# Side-chain swaps in a minibinder against a Bacteroides glycosyltransferase

This site on a Bacteroides glycosyltransferase mixes greasy side chains, charged groups and the backbone of a β-strand. A binder has to cover the nonpolar surface without stranding polar atoms that give up their water. Ours has 64 residues, arranged as three helices and a short strand.

Target sequence: MSSNYSVLISVYYKERPLYLKSALDSVLNQTLPPSEIILIKDGPLTAELENVLSSYDTNLLKIIPLPNNLGLSKALNIGLKHCSYEFVARMDTDDICYPYRFEKQVLFFAITSYDRYCGGLCD

Starting binder: QSFEDLAKYGFAFSKGKNLSKEFLELQRDFLKYDIEMYKNKPDMKEFLEDRLKEVEEKLKKYSQ

Predicted complex (target, then binder):
Amino acid sequence: MSSNYSVLISVYYKERPLYLKSALDSVLNQTLPPSEIILIKDGPLTAELENVLSSYDTNLLKIIPLPNNLGLSKALNIGLKHCSYEFVARMDTDDICYPYRFEKQVLFFAITSYDRYCGGLCD
Amino acid sequence: QSFEDLAKYGFAFSKGKNLSKEFLELQRDFLKYDIEMYKNKPDMKEFLEDRLKEVEEKLKKYSQ
Repeated sequence: MSSNYSVLISVYYKERPLYLKSALDSVLNQTLPPSEIILIKDGPLTAELENVLSSYDTNLLKIIPLPNNLGLSKALNIGLKHCSYEFVARMDTDDICYPYRFEKQVLFFAITSYDRYCGGLCD
Repeated sequence: QSFEDLAKYGFAFSKGKNLSKEFLELQRDFLKYDIEMYKNKPDMKEFLEDRLKEVEEKLKKYSQ
């Protein structure tokens, strides 16, 4: 049973740079770290936002640039297609993750979905 | 940790193709809760509704 998961984030030009930084830091500091972070640039970003993104030296952060602002729903739907793992956790850029959030969410969904593969013999 | 407690921290789901009926029903209930929580954010609500539609389509296979 895999604990690998994707984090899905969309950012657009009105996002505050410190909020983006805090959100990404909270994801990277999870007790169960993600296997990838799919970040959609929903249209061109400000120089400050680009500076935040460029400050991360990690291969977990995969950036998908869109040429125009398509809106959150379309951006997230595009990003979802780039997620490599079955479990996907969506993250708002103006929110901060508590350290155990994804561990609890991923394990909850993994345990719940495992019952199908066990044929009712889970313990 | 109740289902509702986990839902407060944002959306998570499984893209698995062979999910059980029981797990799909759980995902459906989770999505309906999230859609209500995001009723004042129409762009996020739209994304969640797309996910709910996909889950409901998968559930039709079990009711036919």

Every structure and effect on binding here comes from computation, not experiment. Each variant is compared with the reference, the best design so far, and swaps always refer to binder residues.

## F11E + S20W

This pair is predicted to weaken binding. In the starting binder, F11 lies against target R90 and shares a backbone hydrogen bond with it, while S20 touches target R116. Glutamate might seem a natural partner for arginine, but the variant cannot be placed reliably, and either swap could be responsible. The starting design remains the reference.

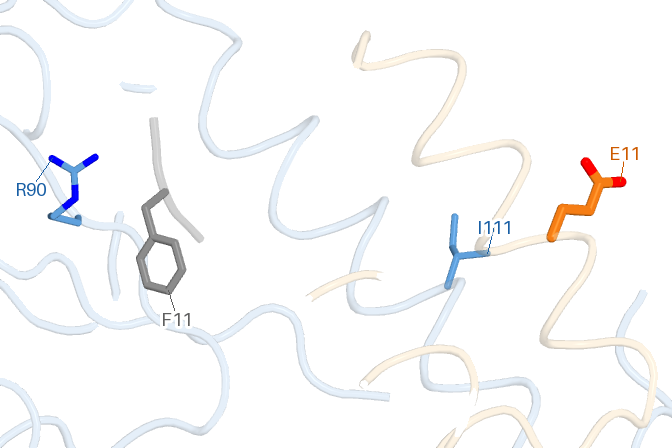
F11E near target R90 and I111, with the variant laid onto the earlier pose; the old side chain is gray, the new one orange and the target's residues blue. These views use one predicted model apiece and draw its polar contacts as dashes; the text counts only contacts that most of the models share.

## F13I + R51M

The variant is less likely to bind, by the model, and is dropped. Binder F13 covers target L80 and V88, while binder R51 reaches the same L80 and hydrogen-bonds to target N77. Isoleucine offers less surface and methionine cannot replace that bond, though the pose is too uncertain to confirm either explanation.

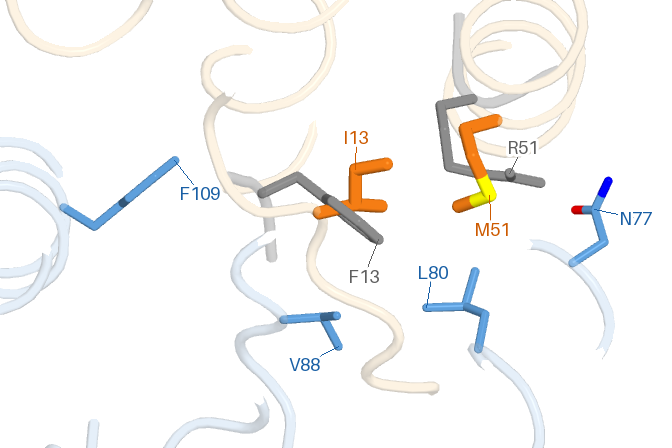
F13I + R51M with target N77, L80, V88 and F109.

## L26F + D43G

The modelled interface improves, and this variant becomes the reference. Binder L26 touched target F108 and T112; phenylalanine meets F108 and F109, plausibly a better match for an aromatic patch. D43G removes a charge from beside the nonpolar target L72, leaving only glancing contact. Binder K41 also gains a salt bridge to target D92. Credit cannot be divided between the swaps.

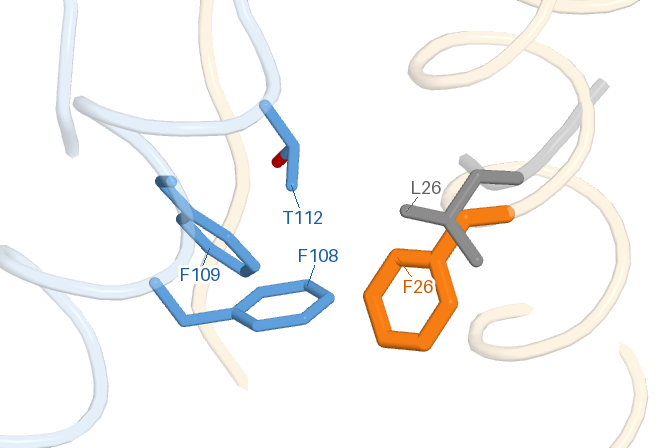
L26F with target F108, F109 and T112.

## K17D

This charge reversal is predicted to be harmless but no help, so the reference stands. Neither side chain at this loop position keeps hold of the target, which may explain the indifference. Elsewhere, binder Y38 loses contact with target R90.

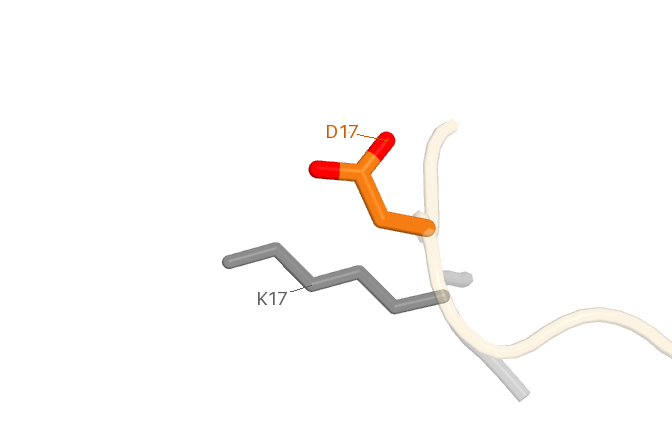
K17D, with no target residue close enough to draw.

## F11V + A12F + F13E

Together these swaps are expected to hurt, and none is kept. Binder F11 and F13 pair their backbones with target R90 and V88, and the small A12 between them fits against target F87, Q105 and F109. No dependable pose emerges. A ring at 12 may crowd that space, and glutamate at 13 would bring charge to a greasy surface.

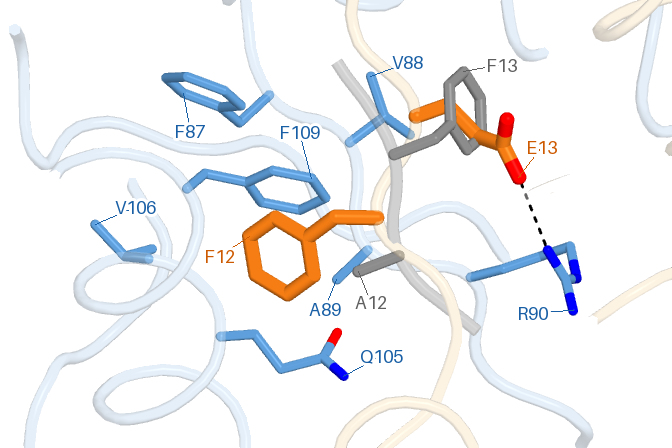
A12F + F13E with target F87, V88, A89, R90, Q105, V106 and F109.

## F11L + F47Q

The modelled interface deteriorates sharply, leaving the reference unchanged. Besides altering the ring beside target R90, the variant removes binder F47, which spans target S73, L76, N77 and L80. Polar glutamine would probably cover those leucines poorly, but there is no trustworthy structure, and F11L may share the blame.

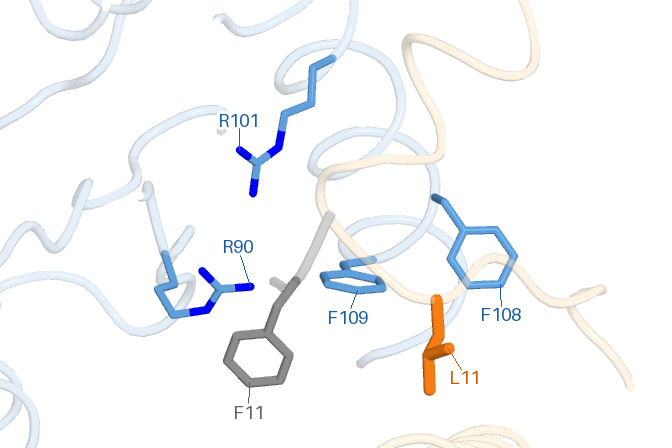
F11L laid onto the earlier pose, with target R90, R101, F108 and F109.

## G10P + R51Q

The pair is predicted to be harmful and is set aside. Binder G10 makes a backbone hydrogen bond to target Q105; proline restricts the backbone and lacks an amide hydrogen. Glutamine at 51 may be too short to reach target N77 and L80. Both ideas are inferences, since the new pose is unresolved.

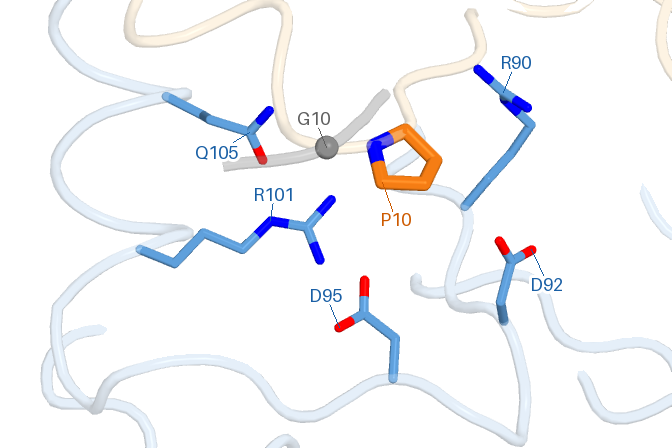
G10P with target R90, D92, D95, R101 and Q105.

## F11P + A12G

Predicted binding is about the same, and the reference stays. The contacts shift nonetheless. Binder P11 meets target F108 in place of R90, and G12 only grazes the surface. Binder F13 moves from target L80 and V88 to R90, and binder Y9 loses its backbone bond to target R101. New links, a salt bridge from binder D5 to target K104 and a hydrogen bond from binder S14 to target E86, may compensate. F11 is evidently replaceable in this rearranged pose.

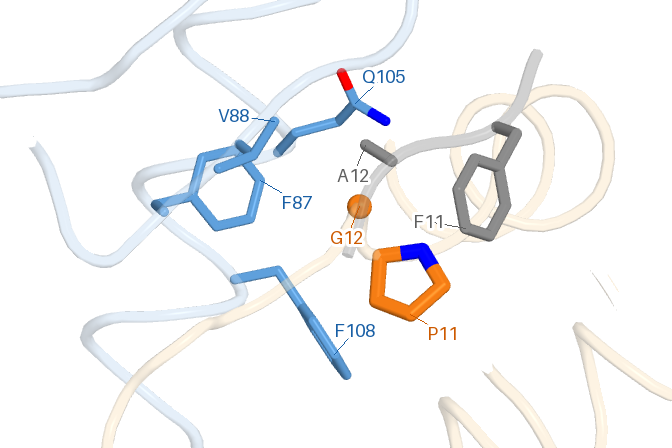
F11P + A12G with target F87, V88, Q105 and F108, the old binder laid onto the new pose.

## L19Y + G43T

By the model, this variant is less likely to bind, so it is discarded. Binder L19 had no lasting target contact, and G43 only brushed target L72 and S73. Branched threonine may fit poorly at that helical position, but with no settled pose the contacts do not explain the loss.

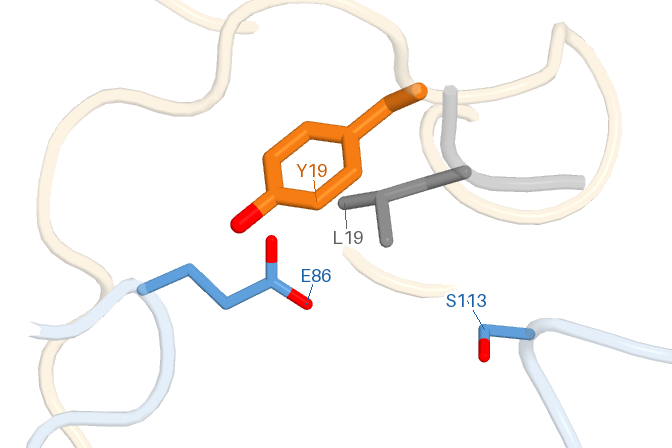
L19Y with target E86 and S113.

## G43D + L48Y

These swaps are predicted to weaken binding and are not retained. Aspartate returns to position 43, near target L72, while tyrosine replaces a leucine with no regular target contact. The bulkier ring could disturb the binder's own packing. The placement is uncertain, however, and the result cannot be pinned on either swap.

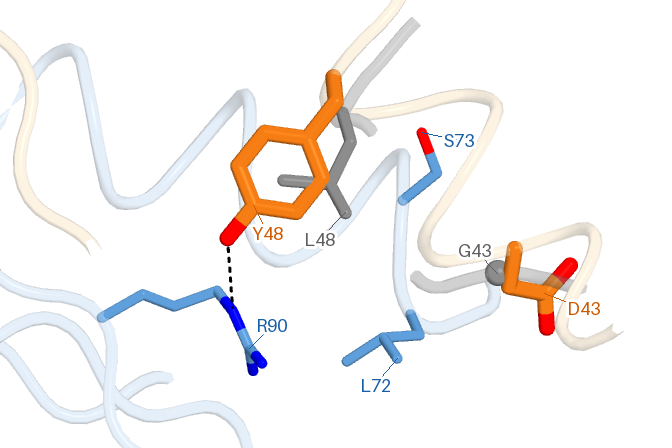
G43D + L48Y with target L72, S73 and R90.

## F11H + R51Y

This combination is expected to hurt badly, and the reference holds. Histidine puts a smaller, more polar ring beside target R90. Tyrosine replaces the long, flexible arginine that served both target N77 and L80, and may be too rigid for that job. The model offers no reliable new contacts to inspect.

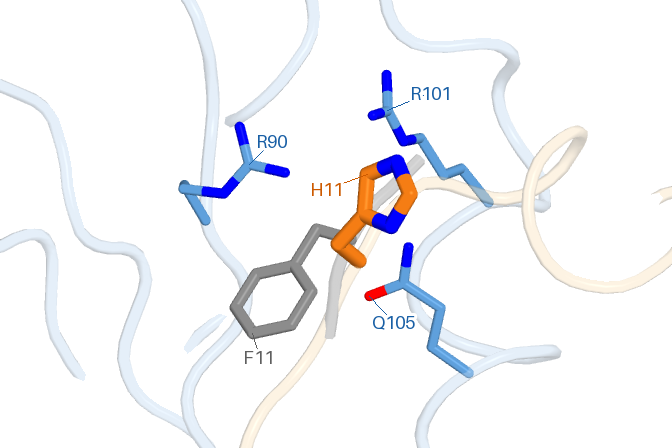
F11H with target R90, R101 and Q105.

## Y9W + S14Y + F30Y

The trio is predicted to strengthen binding and becomes the reference. Binder S14 only skimmed target E86 and F87, whereas tyrosine rests against both and reaches target M1 and F109. Binder W9 keeps the backbone bond to target R101, while its packing shifts from Y98 and R101 to K104. Position 30 has no persistent contact before or after, and binder Y38 loses contact with target R90. Added coverage at 14 is a plausible cause, though it is not isolated.

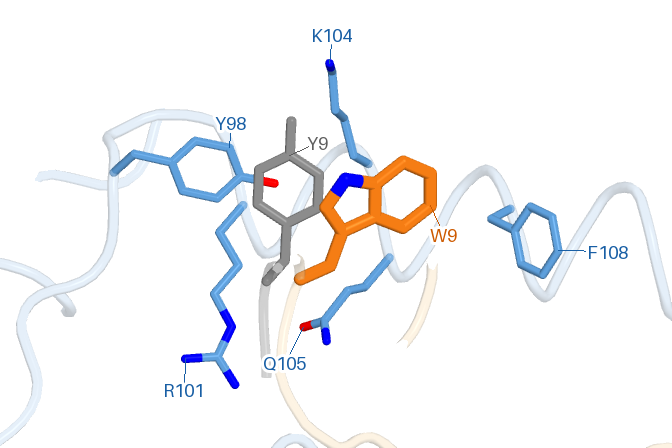
Y9W with target Y98, R101, K104, Q105 and F108.

## Q1M + K17F + R51G

A large drop in predicted binding follows, and all three are dropped. Binder Q1 touched target F108, and K17 lightly met target E86. Glycine at 51 removes the side chain serving target N77 and L80 and may loosen its helix. The pose is undetermined. Every R51 replacement so far accompanies a loss, though always alongside other swaps.

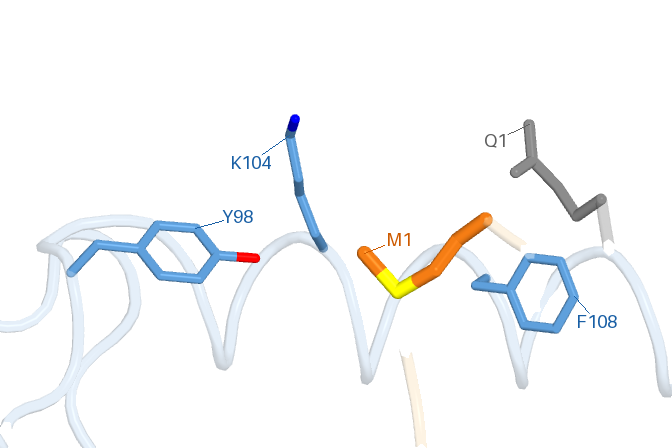
Q1M laid onto the earlier pose, with target Y98, K104 and F108.

## K17D + E25Q

This pair is expected to help and is carried forward. Binder K17 loses its faint contact with target E86, neither D17 nor Q25 engages the target consistently, and binder M44 leaves target L76. These contacts do not explain the gain. K17D alone was neutral on an earlier reference, so E25Q or the changed background may matter.

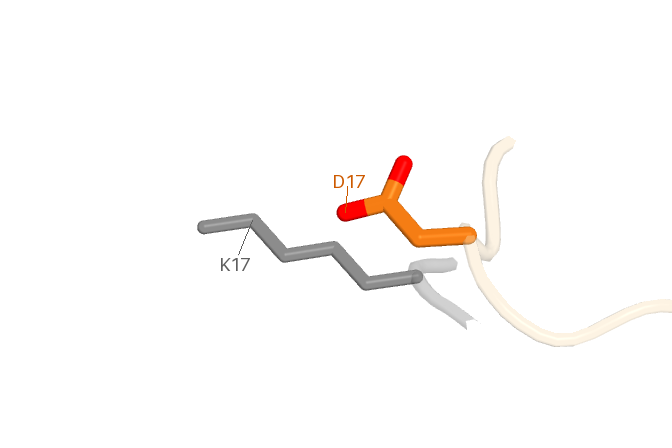
K17D, with no target residue near enough to show.

## F23M + K41D

The variant is more likely to bind, by the model, and takes over as the reference. Binder F23 lay against target F109 and T112; methionine meets S113 instead. Binder K41 no longer had a stable partner, and aspartate just brushes target L72. Flexible methionine may settle more easily beside the binder's F26, but neither swap is tested alone.

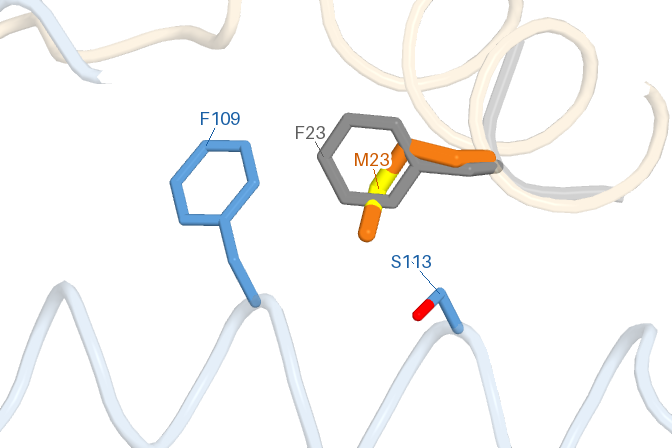
F23M with target F109 and S113, the old binder laid onto the new pose.

## L48I

This single swap is predicted to be helpful and is kept. Neither leucine nor isoleucine makes sustained contact with the target, so the benefit is probably indirect, perhaps through the packing of the third helix, which carries binder F47 and R51.

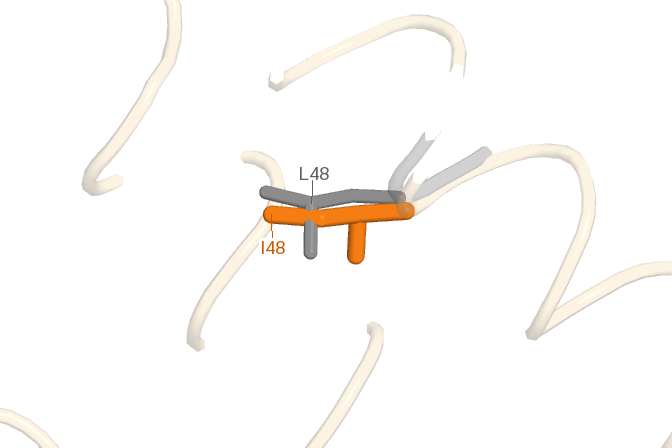
L48I, with no target residue close enough to draw.

## The resulting design

The L48I variant is the overall best, with a confidently modelled interface and far better predicted binding than the start. It carries Y9W + S14Y + K17D + F23M + E25Q + L26F + F30Y + K41D + D43G + L48I.

Final binder: QSFEDLAKWGFAFYKGDNLSKEMLQFQRDYLKYDIEMYKNDPGMKEFIEDRLKEVEEKLKKYSQ

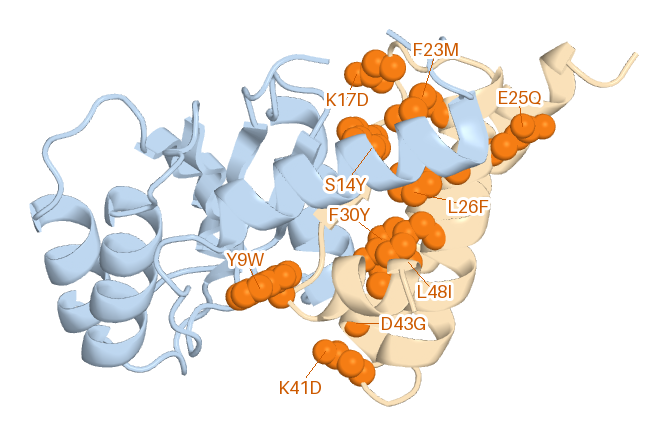
The whole final complex, with the target pale blue, the binder pale orange and side chains that differ from the start as orange spheres.

## What this target wants

The predictions favor a binder whose residues 11, 13 and 15 pair their backbones with target R90, V88 and E86. Along that stretch, they favor a small residue at 12 and aromatic rings at 13, over target L80 and V88, and at 14, over target F87 and F109. Just before it, binder W9 and G10 hold target R101 and Q105 through backbone bonds.

On the binder's second helix, the favored design sets aromatic F26 and Y30 against target F109 and flexible M23 against target S113, while E22, Q25, F26 and D29 surround target Y117. On the third, it keeps a large nonpolar F47 over target L76 and L80, with D50 and R51 hydrogen-bonding to target N77. Glycine at 43 and isoleucine at 48 are favored despite having little or no contact.

The predictions discourage bulk at 12, charge at 13, proline at 10, a polar residue at 47 and replacing R51. Changing F11 also accompanies losses, except for proline paired with G12. These warnings all come from combined swaps, so each is provisional for any single position.